The target was a DinB-like domain-containing protein from Bacteroidota: MDITALQFPIGKWSPKGEYTPEEFQERLNILKNIPAEYRALTENLSHEDLQKQYREGSWTIQQLINHVADMHLLHYIRFKHALTETDPNGVVAKIDAWATMEEAKTAPIAFSLQMIEGTHARWTYLIEQMSEEEFQRGYYHPIRQIYIKLIDALDMGAWHAKHHLEHIKLALGK

The starting binder was a 114-residue nanobody (VHH): QVQLVESGGGLVQAGGSLRLSCAASGSLSGALRAGWYRQAPGKQRELVAAINAHGIIKYADSVKGRFTLSRDNAKNTVYLQMNSLKPEDTAVYYCNVNIYKDYWGQGTQVTVSS

The predicted pose of the binder on its target:
């Protein structure tokens, strides 16, 4: 398997713009259900398993889980900013710098699994309250240099969760 | 696309009852909200009753205690039972379903005569 297929096992994300009712429901259901998939796959992993990588030089499973917890918190915050402010700048992170901090390499994954579950519970509850107009609100992504509507941000969050779940599966040989 | 078909409207004397039905072409179990709005001539469209994804129902103050909203997910249908009807309830009633976009029915006329 080439390096690109390992880095992007479900392809790269780009904004779709418009969604059918079925496509919307699928993304929302992914966000609702995927925390349980993360827990089921990872909660009983040994320290040795948590150090496995999906390719040579990649982040470890522990770093991946901690990264998902951090980034999905930011995704949730971007929704709240876009719903309460006019076209805000989205909060961004230098993800490689965050993932290589000693804290990110060593934090017990139990903390991050709890963060993912709590964040997704609040995030999907918020989404379920939103109007059609609110899904068209958005934020400016300073790194990507694009405006992201919240309907596309929902899609991006669902993609990102699946993307790293596949990395964890690859690292485990599954 | 979600298609919504209303039925059950008509002419009724004050104090009477009508039951509105709205059949959806897609699953209502995934809807963020479903319910009914109404619009009288010369007035803005207003909420009558809506149920959210968590089963919480909101009624307009003017219909509270007289109207009952219910949903049958197996039939993909939303109902509005309208009791003790008043002439001021006269309006076109619209079914609304939100799945991230708002979908609207064609409307059904309810006319309450004195």
């Amino acid at each position: 398997m080439d390096i690109t297929a390992l880095q992007f096992p479900i392809g790269k994300w780009s904004p779709k713009g418009e969604y059918t009712p079925e496509e919307f429901q699928e993304r929302l259901n992914i966000l609702k259900n995927i925390p349980a998939e993360y827990r089921a796959l990872t909660e009983n992993l040994s320290h040795e398993d948590l150090q496995k990588q999906y390719r040579e030089g990649s982040w470890t499973i522990q770093q991946l889980i901690n990264h998902v917890a951090d980034m999905h918190l930011l995704h949730y915050i971007r929704f709240k900013h876009a719903l309460t402010e006019t076209d805000p700048n989205g909060v961004v992170a230098k993800i490689d710098a965050w993932a290589t901090m000693e804290e990110a390499k060593t934090a017990p994954i139990a903390f991050s699994l709890q963060m993912i579950e709590g964040t997704h519970a609040r995030w999907t509850y918020l989404i379920e309250q939103m109007s059609e107009e609110e899904f068209q609100r958005g934020y400016y992504h300073p790194i990507r240099q694009i405006y992201i509507k919240l309907i596309d941000a929902l899609d991006m969050g669902a993609w990102h969760a699946k993307h790293h779940l596949e990395h964890i599966k690859l690292a485990l040989g599954k | 696309q979600v298609q919504l078909v209303e039925s059950g409207g008509g002419l009724v004397q004050a104090g009477g009852s009508l039951r509105l039905s709205c059949a959806a072409s897609g699953s209502l179990s995934g809807a963020l909200r479903a319910g009914w709005y109404r619009q009288a001539p010369g007035k803005q469209r207003e909420l009558v009753a809506a149920i959210n994804a968590h089963g919480i129902i909101k009624y307009a103050d003017s219909v509270k205690g007289r109207f009952t909203l219910s949903r049958d997910n197996a039939k993909n249908t939303v109902y509005l039972q309208m009791n003790s009807l008043k002439p001021e309830d006269t309006a076109v009633y619209y079914c609304n379903v939100n799945i991230y976009k708002d979908y609207w029915g064609q409307g059904t006329q309810v006319t309450v005569s004195s």

The site was mostly helical and lay mainly along target residues 17–32 and 125–136, plus I151. Target P21, F24, F135 and I151 offered a hydrophobic patch, with the acidic E18, E128 and E132 around it. The nanobody covered the patch with L32 from CDR1 and I99 and Y100 from CDR3, while CDR2 lay against target Y125 and E128.

Numbering is sequential along each chain and follows no antibody scheme. All structures here were predicted and all outcomes came from a computed interface score, with nothing confirmed by experiment. Each variant was built on and compared with the parent sequence, meaning the best design up to that point.

## Variant 1: L32→Y/H54→K

L32 rested against target F24, E128 and F135, while H54 in CDR2 lay on target Y125 and hydrogen-bonded to E128. The pair was computed to be strongly unfavorable and was dropped. No reliable binding pose emerged. Tyrosine may have been too bulky for the leucine's space, though the lysine could also have contributed.

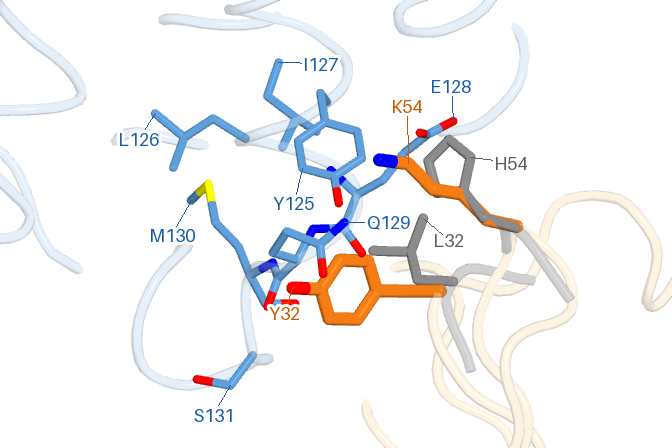
L32→Y/H54→K laid onto the parent pose beside target Y125 through S131, with old side chains gray, new ones orange and target residues blue. These views use one predicted model apiece and draw its polar contacts as dashes; the text counts only contacts that most of the models share.

## Variant 2: R33→Q/D102→R

R33 in CDR1 hydrogen-bonded to the backbone of target E128, Q129 and M130. D102 in CDR3 bonded through its own backbone to target E132, despite their like charges. The modelled interaction got weaker, and the parent sequence stayed.

Q33 found no stable partner, and binder I99 lost target Q25. R102 kept the backbone bond and removed the charge conflict, so the likelier cost was at position 33, where glutamine lacks arginine's reach.

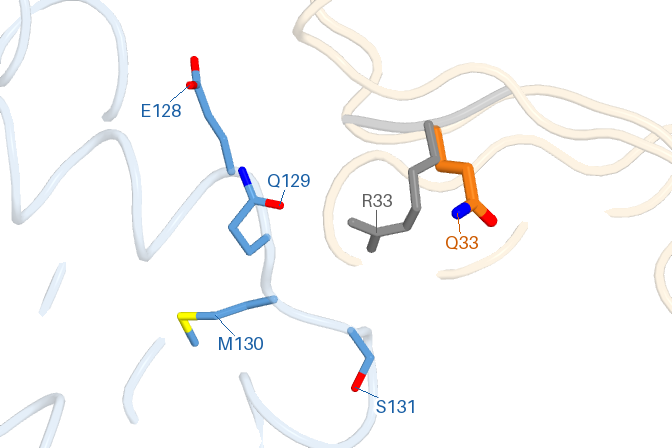
R33→Q beside target E128, Q129, M130 and S131.

## Variant 3: I99→V/K101→R

In CDR3, I99 touched target P21, F24 and Q25, and K101 formed a salt bridge with target E18 while leaning on E132. The score was essentially unchanged, so neither replacement was kept. The smaller V99 gave up only Q25, and R101 reproduced the lysine's contacts. Both conservative changes apparently preserved what mattered.

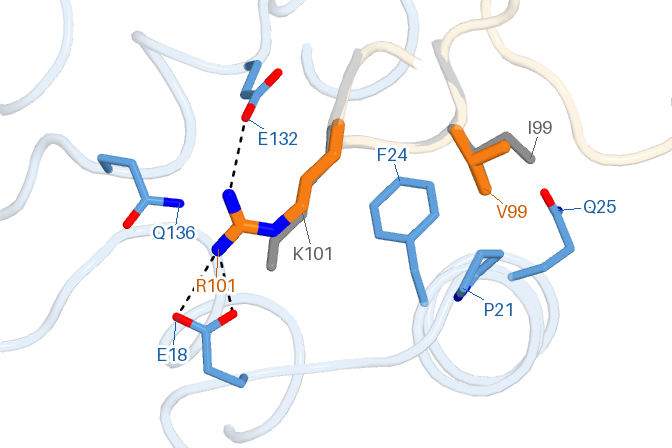
I99→V/K101→R among target E18, P21, F24, Q25 and E132.

## Variant 4: N52→Y/Y100→V

N52 in CDR2 only grazed target Q129. Y100 nestled among target Y19, F24, F135 and I151 and hydrogen-bonded to the Y19 backbone. This variant was far inferior by the score and was discarded. It could not be placed with confidence. Valine can neither span that patch nor make a side-chain hydrogen bond, which made position 100 the main suspect.

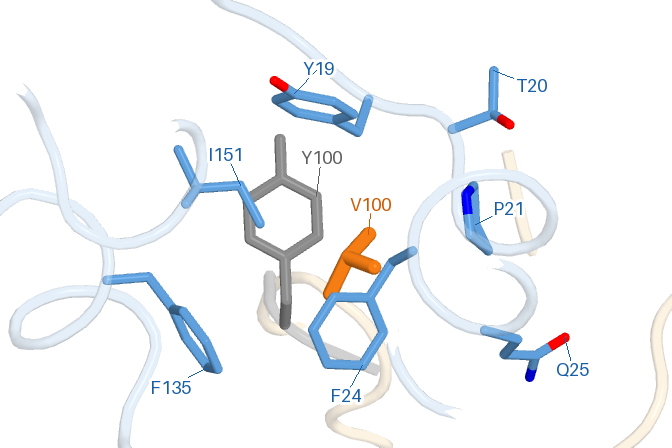
Y100→V overlaid on the parent pose, near target Y19, F24, F135 and I151.

## Variant 5: G30→E/Y100→T

G30 in CDR1 had marginal contact with target Q25, and Y100 occupied the hydrophobic patch. The modelled interaction got much weaker, leaving the parent sequence in place. Again the pose was uncertain. A small, polar threonine was probably a poor substitute for the ring, although adding a charged side chain at position 30 may have hurt too.

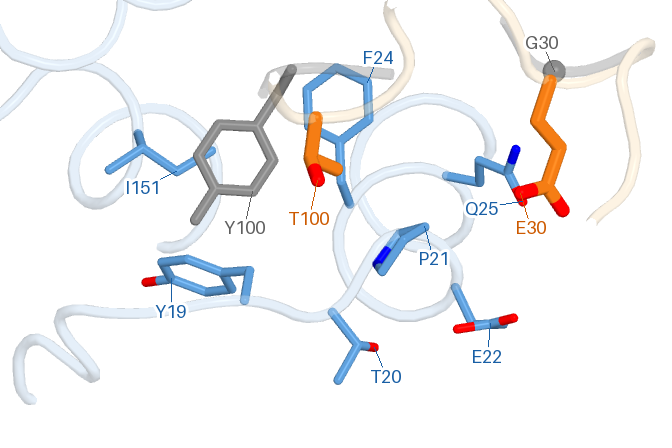
G30→E/Y100→T overlaid on the parent pose, near target Y19, F24, Q25 and I151.

## Variant 6: H54→R/N98→Q

H54 contacted target Y125 and E128, whereas N98 in CDR3 scarcely reached target M130 and E132. The combination was computed to be favorable and became the parent sequence.

R54 formed a salt bridge with target E128, and Q98, one methylene longer than asparagine, hydrogen-bonded to the target M130 backbone. Binder R33 lost its own bond to that backbone, and binder Y103 eased off target P21. The new polar contacts seemingly outweighed those losses, but either replacement could have been responsible.

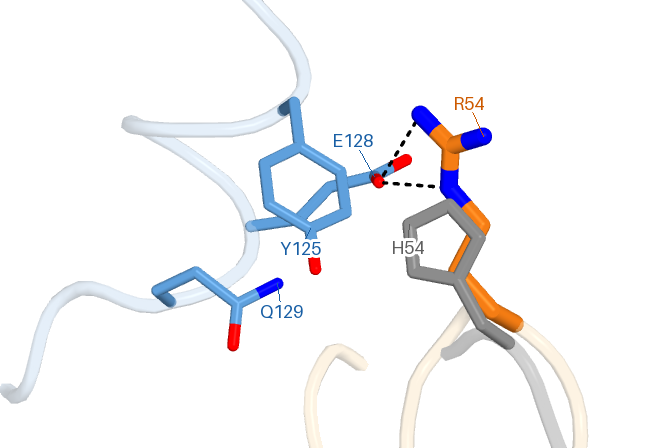
H54→R beside target Y125, E128 and Q129.

## Variant 7: R54→H/I99→L

R54 held the salt bridge to target E128, and I99 now rested on target P21 and F24. The result was inferior by the score and was not retained.

H54 returned to its earlier contacts, L99 touched target P21, F24 and Q25, and binder R33 recovered its bond to target M130. With packing preserved, trading the salt bridge for a hydrogen bond was the most plausible cost.

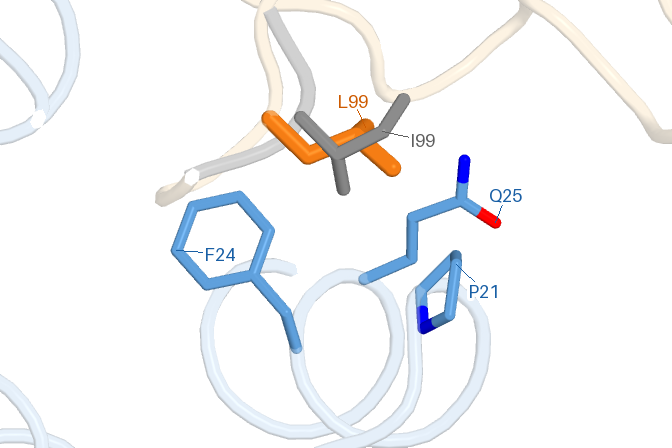
I99→L beside target P21, F24 and Q25.

## Variant 8: D102→E/Y103→P

At the end of CDR3, D102 made its backbone bond to target E132, and Y103 brushed target P21. These replacements were computed to be highly unfavorable and were rejected. The prediction gave no dependable pose. Proline restricts the backbone and may have distorted the base of the loop, while glutamate kept a negative charge at a position facing E132.

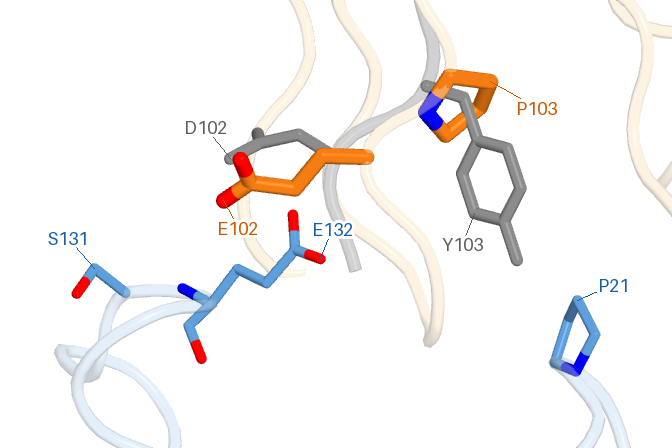
D102→E/Y103→P overlaid on the parent pose, near target P21, S131 and E132.

## Variant 9: I99→M/Y103→L

I99 lay across target P21 and F24, with Y103 at the fringe of P21. The modelled interaction became much weaker, so the parent sequence stood.

M99 kept P21 but lost F24, and L103 had no consistent target contact. Leaving F24 probably mattered, though the contacts hardly explained so large a drop. Y103 may also have supported the shape of CDR3.

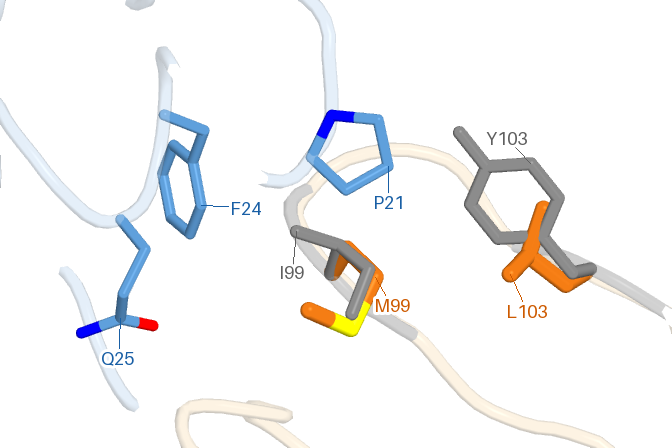
I99→M/Y103→L beside target P21, F24 and Q25.

## Variant 10: Y100→I/D102→Y

Y100 joined the hydrophobic patch to the target Y19 backbone, and D102 sat by target E132. By the score this pair was far inferior, and it was set aside. No trustworthy pose was found. As with valine and threonine, a branched side chain had replaced the ring at 100, suggesting that hydrophobicity alone was insufficient, though Y102 could have shared the blame.

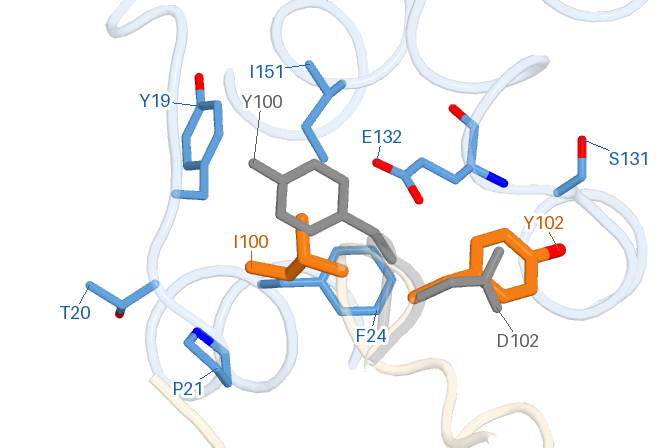
Y100→I/D102→Y overlaid on the parent pose, near target Y19, F24, E132 and I151.

## Variant 11: I99→W/Y100→W

I99 covered target P21 and F24, and Y100 covered target Y19, F24, F135 and I151. The modelled interaction got stronger, and both replacements were carried forward.

W99 kept the isoleucine's partners. W100 retained the tyrosine's contacts, including the bond to the Y19 backbone, and added target E18. Binder Q98 also settled against target S131. Tryptophan offers a broad flat surface and an NH donor, so it likely improved packing while preserving the hydrogen bond.

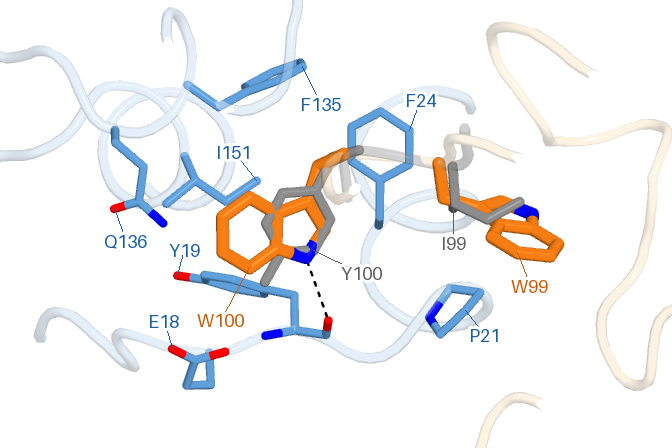
I99→W/Y100→W among target E18, Y19, P21, F24, F135 and I151.

## Variant 12: S27→P/A53→I

S27 in CDR1 only skimmed target Q25, and A53 in CDR2 rested on target E128. The variant was superior by the score and took over as the parent sequence.

P27 fitted against target P21, E22 and Q25, I53 stayed on E128, and binder R33 regained a bond to the target E128 backbone. Proline may have added packing and stiffened CDR1, but its effect could not be separated from that of isoleucine.

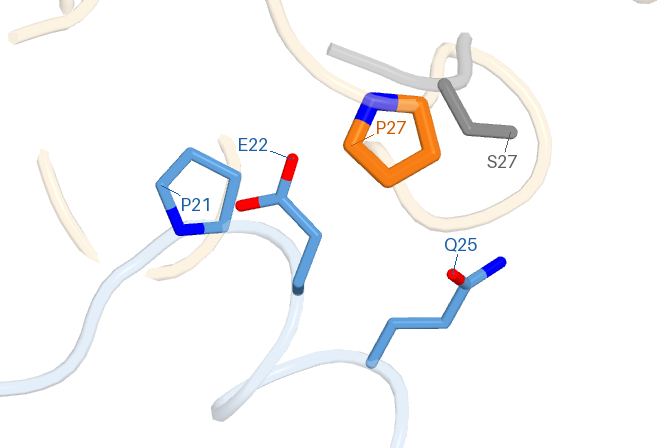
S27→P beside target P21, E22 and Q25.

## Variant 13: G30→L/R54→H

G30 lay just within reach of target F24 and Q25. R54 now leaned on target Y125 as well as pairing with E128. The change was computed to be strongly unfavorable and was not adopted.

L30 touched target Q25, but binder P27 lost target P21, and H54 kept only a hydrogen bond to E128. Leucine may have displaced CDR1, compounding the loss of the salt bridge.

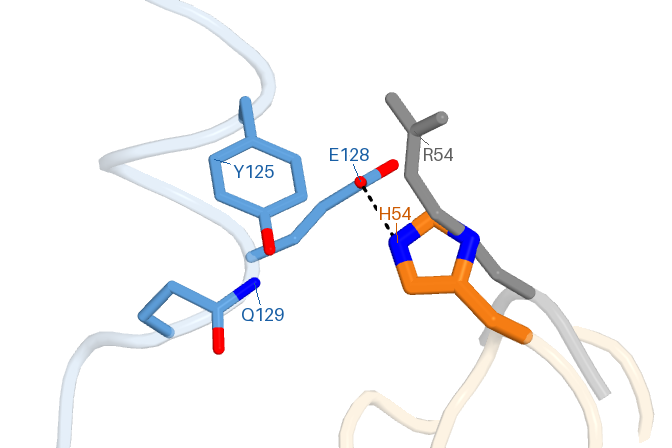
R54→H beside target Y125, E128 and Q129.

## Variant 14: R54→H/W100→Y

R54 engaged target Y125 and E128, while W100 stretched from target E18 across the hydrophobic patch. With both starting residues restored, the modelled interaction got weaker, and the parent sequence was kept.

H54 made just a hydrogen bond to E128, and Y100 held the patch without touching E18. The missing charge pair and the smaller ring were both plausible causes.

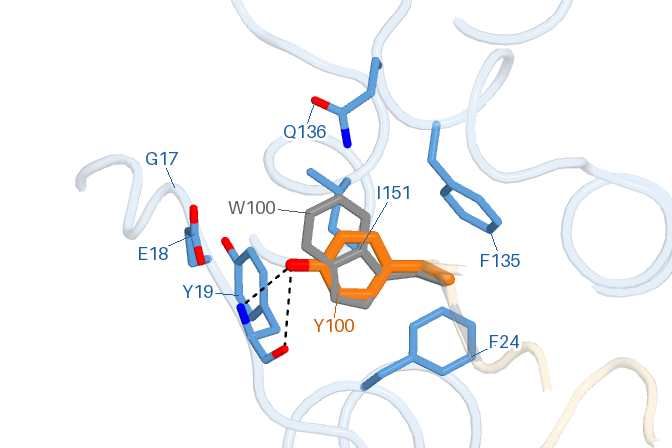
W100→Y among target E18, Y19, F24, F135 and I151.

## Variant 15: S29→F/W100→Y

S29 in CDR1 hydrogen-bonded to target Q25, and W100 lay against target E18, Y19 and the patch. This pair was inferior by the score and was also dropped.

F29, lacking a hydroxyl, hardly met Q25. Y100 kept the patch and the Y19 bond, and exchanged packing on E18 for a hydrogen bond. That bond apparently did not make up for the lost serine contact, the reduced ring surface, or both.

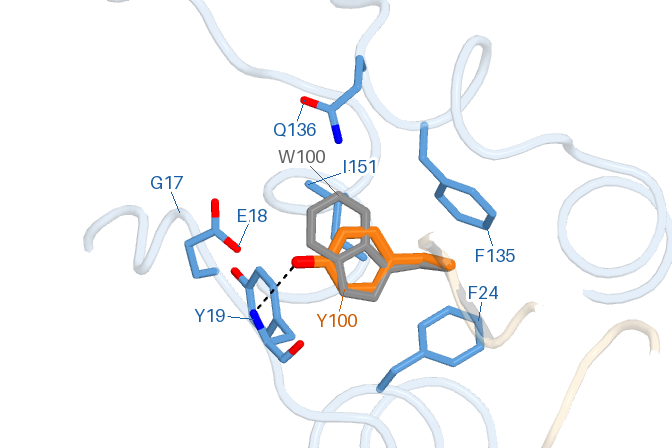
W100→Y with target G17, E18, Y19, F24, F135 and I151 around it.

## Variant 16: G26→D/K101→G

G26 in CDR1 sat at the edge of target P21 and E22. K101 paired with target E18 and lay along E132. The replacements were computed to be very unfavorable, and neither was kept.

The binding pose became uncertain. Removing a positive charge and adding a negative one likely suited this acidic surface poorly, and the glycine changes could have altered either loop's shape.

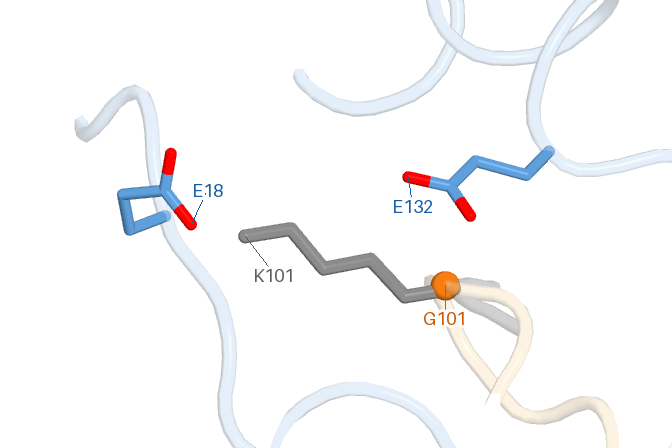
K101→G overlaid on the parent pose, near target E18 and E132.

## The resulting design and what the predictions favor

The best design was variant 12, far superior to the start by the score and with a confidently predicted interface. It carried S27→P/A53→I/H54→R/N98→Q/I99→W/Y100→W.

Its sequence was: QVQLVESGGGLVQAGGSLRLSCAASGPLSGALRAGWYRQAPGKQRELVAAINIRGIIKYADSVKGRFTLSRDNAKNTVYLQMNSLKPEDTAVYYCNVQWWKDYWGQGTQVTVSS

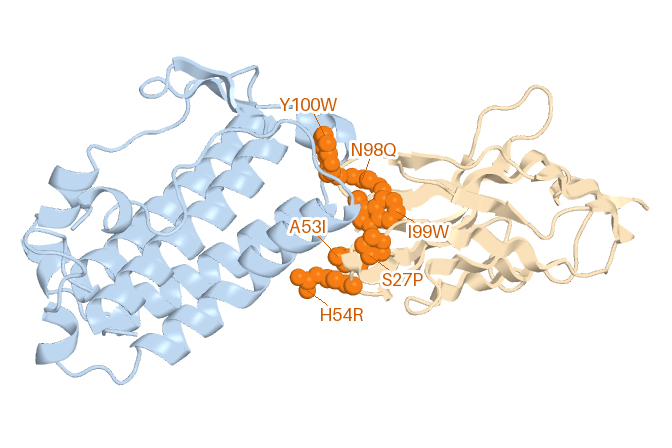
The whole final complex, with the target pale blue, the binder pale orange and side chains that differ from the start as orange spheres.

Because replacements always came in pairs, preferences at single positions are inferences. At the center, the predictions favor broad hydrophobic coverage of target P21, F24, F135 and I151 by binder L32, W99 and W100. Position 100 appears to want a large aromatic side chain that can also donate a hydrogen bond to the target Y19 backbone.

Around that core, they favor positive side chains facing the target's glutamates: arginine at binder position 54 for E128, and lysine or arginine at 101 for E18. Long donors such as binder R33 and Q98 suit the target backbone around M130. In CDR1, they favor compact residues, with P27 packing on the target helix, S29 bonding to target Q25, and glycine left at 26 and 30.

The changes to avoid, on these predictions, are small or branched side chains at binder position 100, added bulk at 29, 30 or 32, loss of positive charge at 33, 54 or 101, and proline or leucine in place of Y103.